Binder edits against a probable bacterial 2-phosphosulfolactate phosphatase

Target sequence: MYIDVIFSPYELASRGNISEKSVIVVDVLRATSTIAYALWGYRVNGMEEIQGCSKIIPVETIEEAKKIAEKFPGEEILLAGERHCIKPEDFDLGNSPSEYTQDKVQGKTIIFTTTNGTMALKLSQSAKFITTGAFVNTTACVDRVFQEKNDVLILCAGRSNKTTKEDTACAGLIAKQLIKRCEENNQEYELSDAADIAIKFFDHYKSNIQELFRTSEAGKNLIEVNLDKDLRDCSLIDLLSITTEFKNGYITGKIL

Starting minibinder: MTLEEKLQALLQALADGGSAKELKAEIYAVKKEAAKEYGNDEFSELVDYNIGIVQDALDEDDDSDENQRAHLRMKILIIYATMRRIEKAIRERQ

Computed backbone of the complex, before any changes:
């Protein structure tokens, strides 16, 4: 298994053909974290079943989102996303995980547009398998990707085509856990220099993901608009037992 | 009392409209039982990390806000689900 990391979408063109690879899109503040919360559910004996949204349709523009929304009965869809960290005026939900409660999203189709994460998903469309990763679902994401048996490209969405340290650290955790799966299964692996750098960077912050977020450009912008609770919610490690797949223009989840 | 029973007690306290002080006491009971059953391995560290985040939510979030309480319930269920998954793995000879 070859494990590579792209620190921003600018580097994708240099990787050539990705049609045989599994791609993991990472945008931890907030898009891929929010996607995991929106799709998550659980069944527990003696408690009510928890069900997330039915699917997510990522789109690049607010205008595209509104056009797609016209194709659905109003009670079956939610418009969701952000521009400049904030929910657009006519949208039902922003990009804060805390808005994606079961009573609001259960069984709905969410039409989702963000500044960076939705573009990164569309750029990866030629890959053999496409999923989303975040700190909140790392183990589920890694286990699902490992089952595909493909070479892996971890695509950091970045911020305006620039490297972000929060996406880099999450890519490092994912790469580190993929190595662990390879070792446990006696499978050969190789790392790109970028993957090795990402692992080292994660190891530096592994005990304080919230500090990593607070000192990042994206984290500072969220704090400035009083969305610092999102840093807390996105820093939960490996608790959402949800895998995602982006296929045929939409994201679905599978609860493990 | 088992870890699962303590987690269910926490969920019940949340459903009953428990104060932040009452919920913190139940969260502490969960943390204490997890450390007793699993020791200081990676599982115990993960539980401690995520319990800390839930405790911060209790200190900072508005107790009367229905959305914040619904999301807190979701976080508690996430911890419960993770513990059940790891408990199963340990029984199957980790």
């Amino acid at each position: 298994m070859y494990i590579d990391v792209i620190f921003s979408p600018y580097e994708l063109a240099s990787r050539g053909n990705i049609s045989e690879k599994s791609v993991i899109v990472v945008d931890v503040l907030r898009a891929t974290s929010t996607i995991a919360y929106a799709l998550w559910g659980y069944r527990v004996n003696g408690m009510e079943e928890i069900q997330g949204c039915s699917k997510i349709i990522p789109v690049e523009t607010i205008e595209e989102a509104k056009k797609i929304a016209e194709k659905f009965p109003g009670e079956e869809i939610l418009l969701a996303g952000e521009r400049h960290c904030i929910k657009p005026e006519d949208f039902d939900l922003g990009n804060s995980p805390s808005e994606y409660t079961q009573d609001k999203v259960q069984g709905k189709t969410i039409i989702f547009t963000t500044t960076n994460g939705t573009m990164a998903l569309k750029l990866s469309q030629s890959a053999k398998f496409i999923t989303t990763g975040a700190f909140v679902n790392t183990t589920a994401c890694v286990d699902r990707v490992f089952q595909e048996k493909n070479d892996v490209l971890i695509l950091c969405a970045g911020r305006s085509n620039k490297t972000t340290k929060e996406d880099t650290a999450c890519a490092g955790l994912i790469a580190k856990q993929l190595i662990k799966r390879c070792e446990e299964n006696n499978q050969e692996y190789e790392l790109s220099d970028a993957a090795d750098i990402a692992i080292k960077f994660f190891d530096h912050y592994k005990s304080n993901i919230q500090e990593l977020f607070r000192t990042s450009e994206a984290g500072k912008n969220l704090i400035e608009v009083n969305l610092d609770k999102d840093l807390r919610d996105c820093s939960l490690i490996d608790l959402l037992s949800i895998t995602t797949e982006f296929k045929n223009g939409y994201i679905t989840g599978k609860i493990l | 009392m088992t870890l699962e029973e303590k987690l269910q007690a926490l969920l019940q306290a949340l459903a009953d409209g428990g104060s932040a002080k009452e919920l913190k006491a139940e969260i502490y009971a969960v943390k204490k039982e997890a450390a007793k059953e699993y020791g200081n391995d990676e599982f115990s560290e993960l539980v401690d990390y995520n319990i800390g985040i839930v405790q911060d939510a209790l200190d900072e979030d508005d107790d009367s806000d229905e959305n914040q309480r619904a999301h807190l319930r979701m976080k508690i269920l996430i911890i419960y689900a993770t513990m059940r998954r790891i408990e199963k793995a340990i029984r199957e000879r980790q």

The structures and binding effects described here, however plausible, are computed and have not been measured.

1. Q: What is the predicted outcome of the binder edits Ile53→Ala and Leu77→Arg? A: No meaningful shift. In helix 3, the smaller Ala53 still touches target Leu236 but no longer reaches Arg232. In helix 4, Arg77 keeps leucine's contact with target Ile50 and adds Tyr42. Binder Asp61 also loses its salt bridges to target Lys229 and Arg232. Gains and losses may cancel, and the starting design remains the current lead.

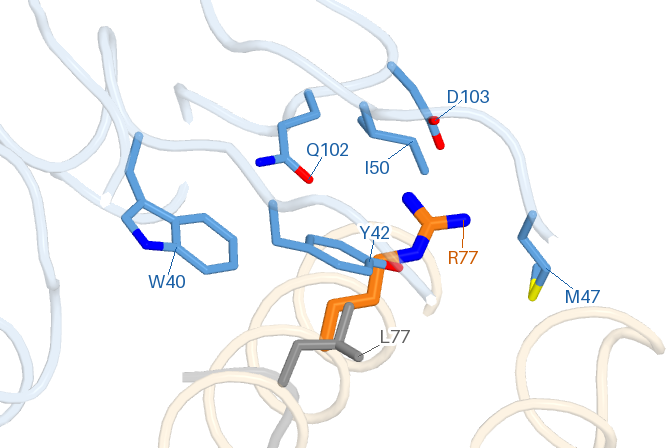
Leu77→Arg near target Trp40, Tyr42 and Ile50, with the old side chain gray, the new one orange and target residues blue. These views use one predicted model apiece and draw its polar contacts as dashes; the text counts only contacts that most of the models share.

2. Q: Would Leu46→Met with His71→Ile tighten or loosen the modelled grip? A: Loosen it greatly, leaving no reliable bound structure. Leu46, in helix 3, rested on target Ile237. His71, in helix 4, lay against target Tyr37, Pro97 and Ser98 and hydrogen-bonded to Asp233. Isoleucine cannot make that bond, a plausible cost, though either edit could be responsible. Both are dropped.

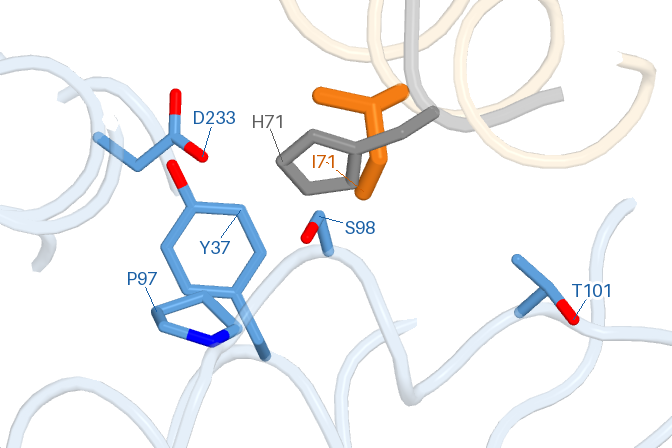
His71→Ile among target Tyr37, Pro97, Ser98 and Asp233.

3. Q: Tighter or looser predicted binding after Ala25→Ser? A: Neither, really. This helix 2 position makes no lasting contact with the target as either residue. Binder Asp61 and Gln68 lose their links to target Lys229, which suggests those links matter little. The current lead stays.

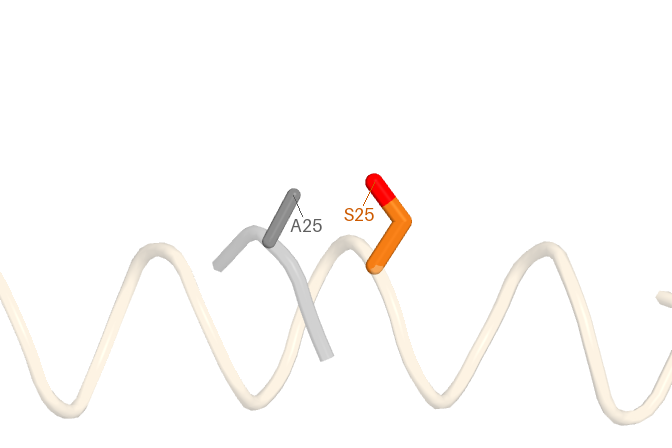
Ala25→Ser, with no target residue close enough to draw.

4. Q: Does Leu46→Arg with Met74→Glu reduce predicted binding? A: Yes, it reduces it, and the candidate's placement becomes uncertain. Leu46 lay on target Ile237, and Met74, in helix 4, on the rings of target Tyr37 and Trp40. Each edit puts a charge where a nonpolar contact was, but their effects cannot be separated. Neither is kept.

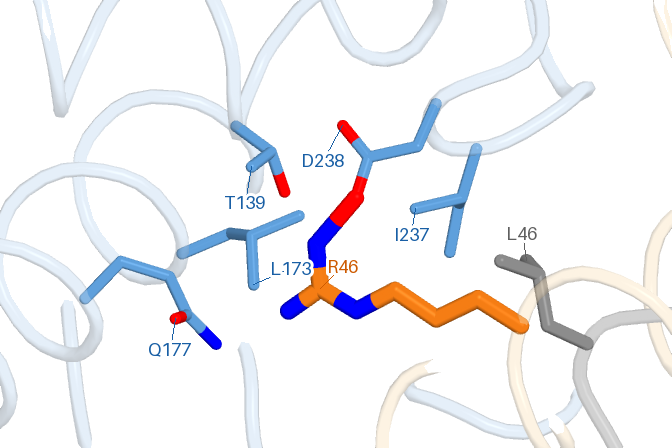
Leu46→Arg near target Ile237 and Asp238.

5. Q: May I ask whether Tyr80→Asn weakens the binder's computed hold? A: Yes, severely, and no dependable complex emerges. The helix 4 tyrosine covered target Val44 and Met47. Asparagine is shorter, lacks the ring and is less suited to a helix, so lost packing or a less stable binder could explain this. Tyr80 stays.

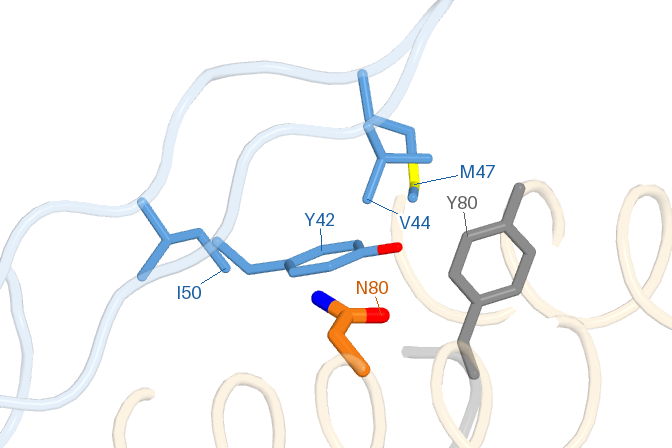
Tyr80→Asn laid onto the earlier design's pose, near target Val44 and Met47.

6. Q: Would Leu46→Trp, Ala70→Ile and Tyr80→Asn be expected to hurt how this binder sticks? A: Yes, badly, with no trustworthy fit to the target. The first two edits enlarge side chains that touched target Ile237 and Thr101, respectively. Since Asn80 caused a large drop alone, this candidate says little about them. The set is discarded.

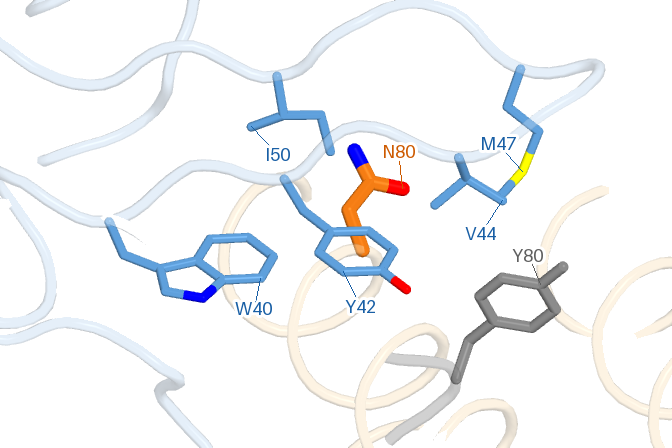
Tyr80→Asn overlaid on the earlier pose, beside target Tyr42, Val44 and Met47.

7. Q: What is the computed outcome of Leu46→His and Leu77→Phe? A: A large reduction, with the binding arrangement unresolved. The leucines touched target Ile237 and Ile50, respectively. Histidine brings polarity to a greasy contact and phenylalanine adds bulk, but the contacts cannot tell us which matters. The current lead is unchanged.

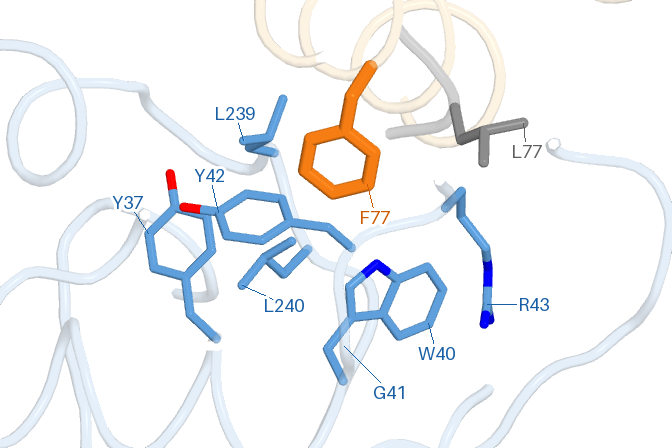
Leu77→Phe near target Trp40, Tyr42 and Leu239.

8. Q: Would Ala15→Glu, Leu46→Trp and Met74→Arg tighten or loosen the predicted grip? A: Tighten it. Where Leu46 only leaned on target Ile237, Trp46 hydrogen-bonds to that residue's backbone and lies against Asp238. Arg74 trades methionine's packing on target Tyr37 and Trp40 for hydrogen bonds to the backbone of Tyr37 and Tyr100. Both new side chains carry NH donors suited to backbone carbonyls, a likely source of the gain. Glu15, in helix 1, only grazes target Met47. No edit is isolated, and all three enter the new current lead.

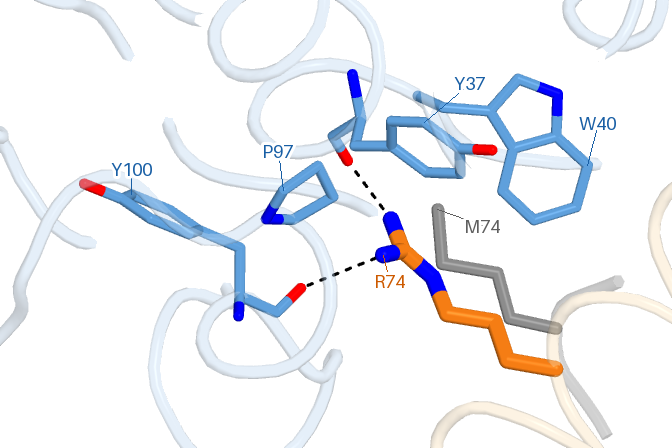
Met74→Arg among target Tyr37, Trp40, Pro97 and Tyr100.

9. Q: Tighter or looser in the model after Arg74→Ile and Ile79→Leu? A: Far looser, with no credible docking. Ile74 cannot supply arginine's hydrogen bonds to the target backbone. The other edit reshapes a helix 4 contact with target Leu239 while keeping it nonpolar. Losing arginine looks the likelier cause, though this is unproven. Both edits are set aside.

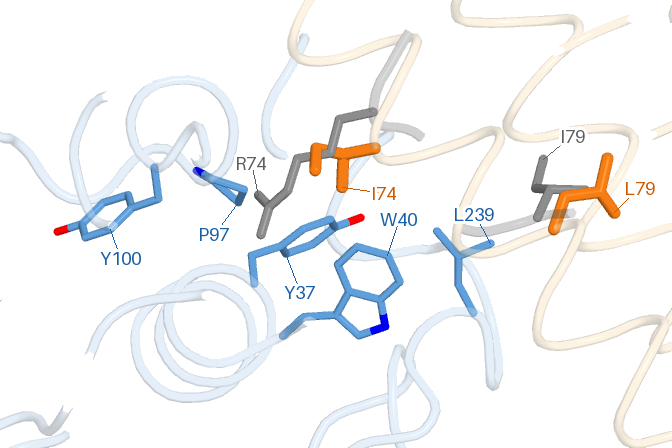
Arg74→Ile and Ile79→Leu laid onto the earlier pose, near target Tyr37, Tyr100 and Leu239.

10. Q: Does Arg74→His with Tyr80→Phe reduce expected binding? A: Yes, sharply, and the model cannot place the binder reliably. Histidine can donate a hydrogen bond but may be too short to reach the backbone of target Tyr37 and Tyr100. Tyr80 has no persistent target contact in the current lead, so suspicion falls more on position 74. Neither edit is retained.

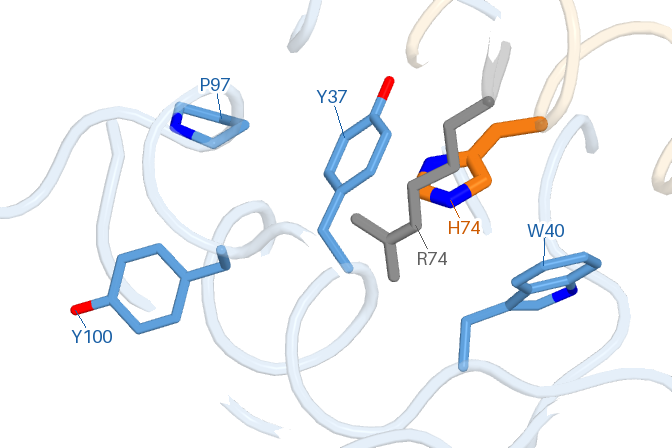
Arg74→His overlaid on the earlier pose, near target Tyr37 and Tyr100.

11. Q: If you don't mind my asking, do Arg74→Tyr and Arg84→Tyr weaken the predicted hold? A: Yes, greatly, leaving the bound geometry in doubt. Arg84, in helix 4, only brushed target Tyr42, Val44 and Asn45, whereas Arg74 bonded to the target backbone. A stiff ring may fit poorly where flexible methionine and arginine were accommodated, though the second edit could contribute. Both arginines stay.

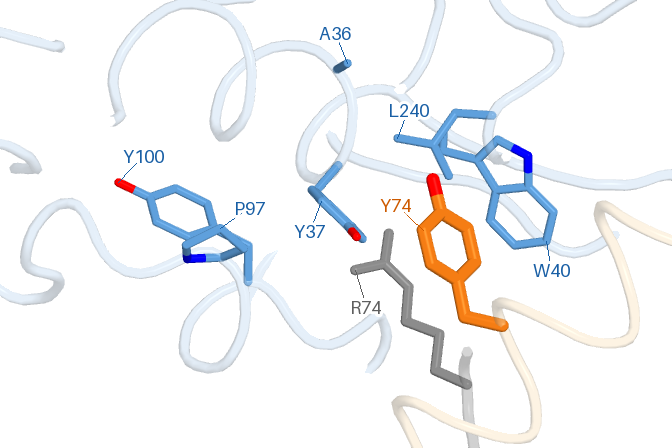
Arg74→Tyr laid onto the earlier pose, among target Tyr37, Trp40, Pro97 and Tyr100.

12. Q: Would Glu60→Tyr with Arg84→Gly hurt how this binder sticks? A: Yes, it is predicted to hurt a great deal, and no convincing complex forms. Tyrosine lacks the negative charge that paired Glu60, in helix 3, with target Arg232. Glycine gives up Arg84's light contacts and may destabilize helix 4. Either could explain the result, and neither goes forward.

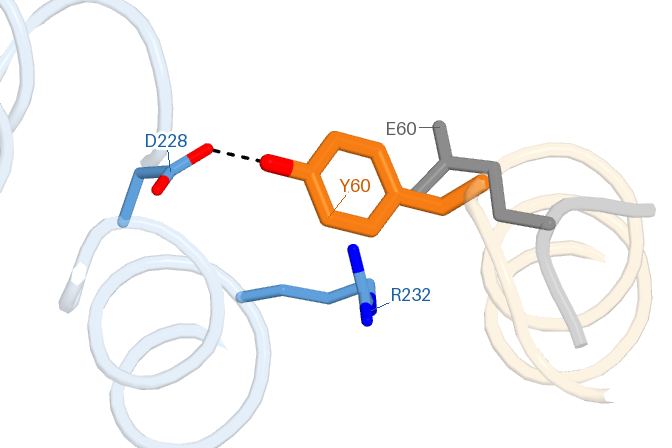
Glu60→Tyr near target Asp228 and Arg232.

13. Q: What is the modelled outcome of Tyr49→Asn? A: A reduction. From helix 3, Tyr49 hydrogen-bonded to the backbone of target Ser235 and lay against Ile237. The shorter asparagine makes no stable contact. Binder Trp46 also loses its hold on target Ile237 and Asp238, and binder Glu42 its salt bridge to target Lys180, so the tyrosine probably helps seat this stretch of helix. It stays.

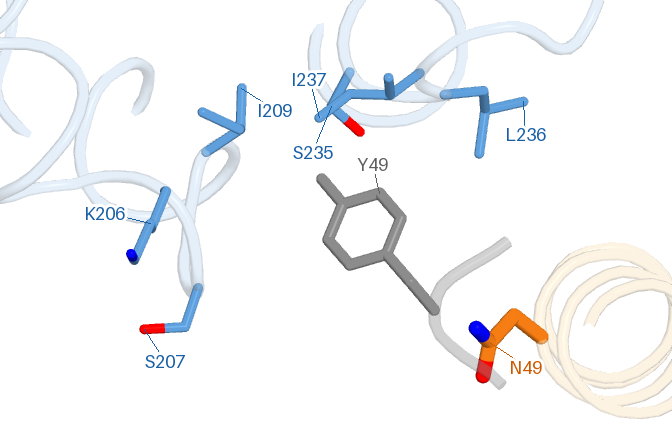
Tyr49→Asn near target Ser235, Leu236 and Ile237.

14. Q: Would Glu15→Leu, Leu77→Val and Thr82→Val tighten or loosen the computed grip? A: Loosen it drastically, with no well-defined pose. Glu15 only skimmed target Met47. Val77 shortens the side chain that met target Ile50, and Val82, also in helix 4, lacks the hydroxyl with which threonine bonded to the backbone of target Leu239. The blame cannot be assigned, and all three are dropped.

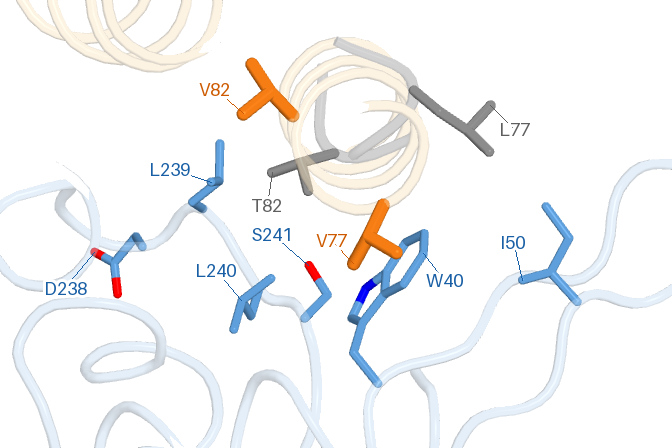
Leu77→Val and Thr82→Val overlaid on the earlier pose, near target Trp40, Ile50 and Leu239.

15. Q: Tighter or looser predicted binding after Leu77→Phe and Ala81→Met? A: Much tighter. Position 77 shifts from target Ile50 to the ring of Trp40, while Met81, a helical turn along, meets target Tyr42 with a longer side chain than alanine's. Together they probably cover this aromatic patch more fully. Phe77 also appeared in candidate 7, so that loss may reflect His46 or the different background. Neither edit is isolated here, and both join the current lead.

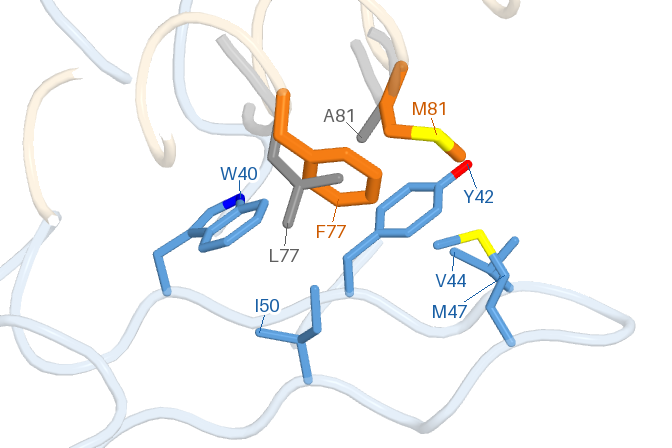
Leu77→Phe and Ala81→Met near target Trp40, Tyr42 and Ile50.

16. Q: Does Ala70→Ile reduce predicted binding? A: No, it increases it. Alanine scarcely reached target Thr101, whereas isoleucine sits against it, plausibly filling a gap beside helix 4. Binder Arg74 now also touches Thr101, binder Gln68 hydrogen-bonds to target Ser98, and binder Glu42 pairs with target Lys180. This edit acts alone, which supports blaming Asn80 in candidate 6. It is kept.

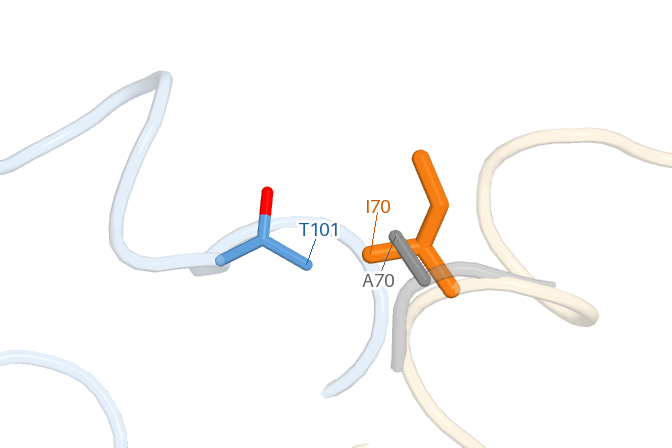
Ala70→Ile beside target Thr101.

Candidate 16 is the best design overall, predicted to bind far better than the start. It carries Ala15→Glu, Leu46→Trp, Ala70→Ile, Met74→Arg, Leu77→Phe and Ala81→Met.

Final sequence: MTLEEKLQALLQALEDGGSAKELKAEIYAVKKEAAKEYGNDEFSEWVDYNIGIVQDALDEDDDSDENQRIHLRRKIFIIYMTMRRIEKAIRERQ

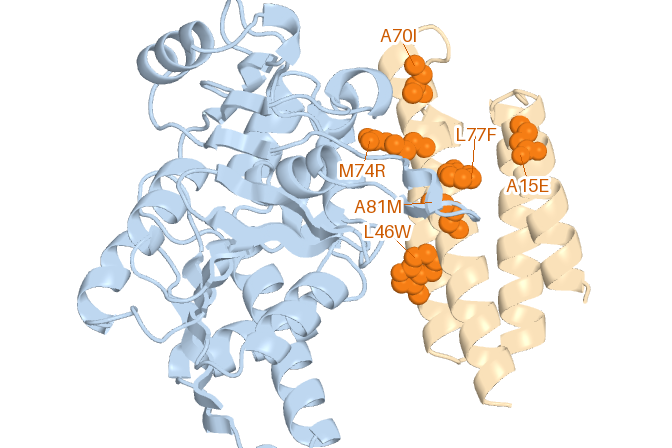
The final complex, with the target pale blue, the binder pale orange and side chains that differ from the start as orange spheres.

What does this target want? Along binder helix 3, the predictions favor side chains that both pack and hydrogen-bond. Trp46, Tyr49 and Asn50 all bond to the backbone of the target's Ser235–Ile237 stretch, and acidic Glu60 pairs with target Arg232.

Along helix 4, they favor a long, flexible donor at 74, where arginine finally bonds to target Gln102 and the backbone of Pro97 and Tyr100. Binder His71 and Lys75 offer polar partners to target Asp233. Around these, the models prefer nonpolar bulk: Ile70 against target Thr101, and Phe77, Ile78 and Met81 over target Trp40, Tyr42 and Leu239.

The clearest edits to avoid are asparagine in place of Tyr49 or Tyr80, each predicted to weaken binding on its own. Replacing His71, Arg74, Glu60 or Thr82 also looks risky, although each was changed only alongside other edits.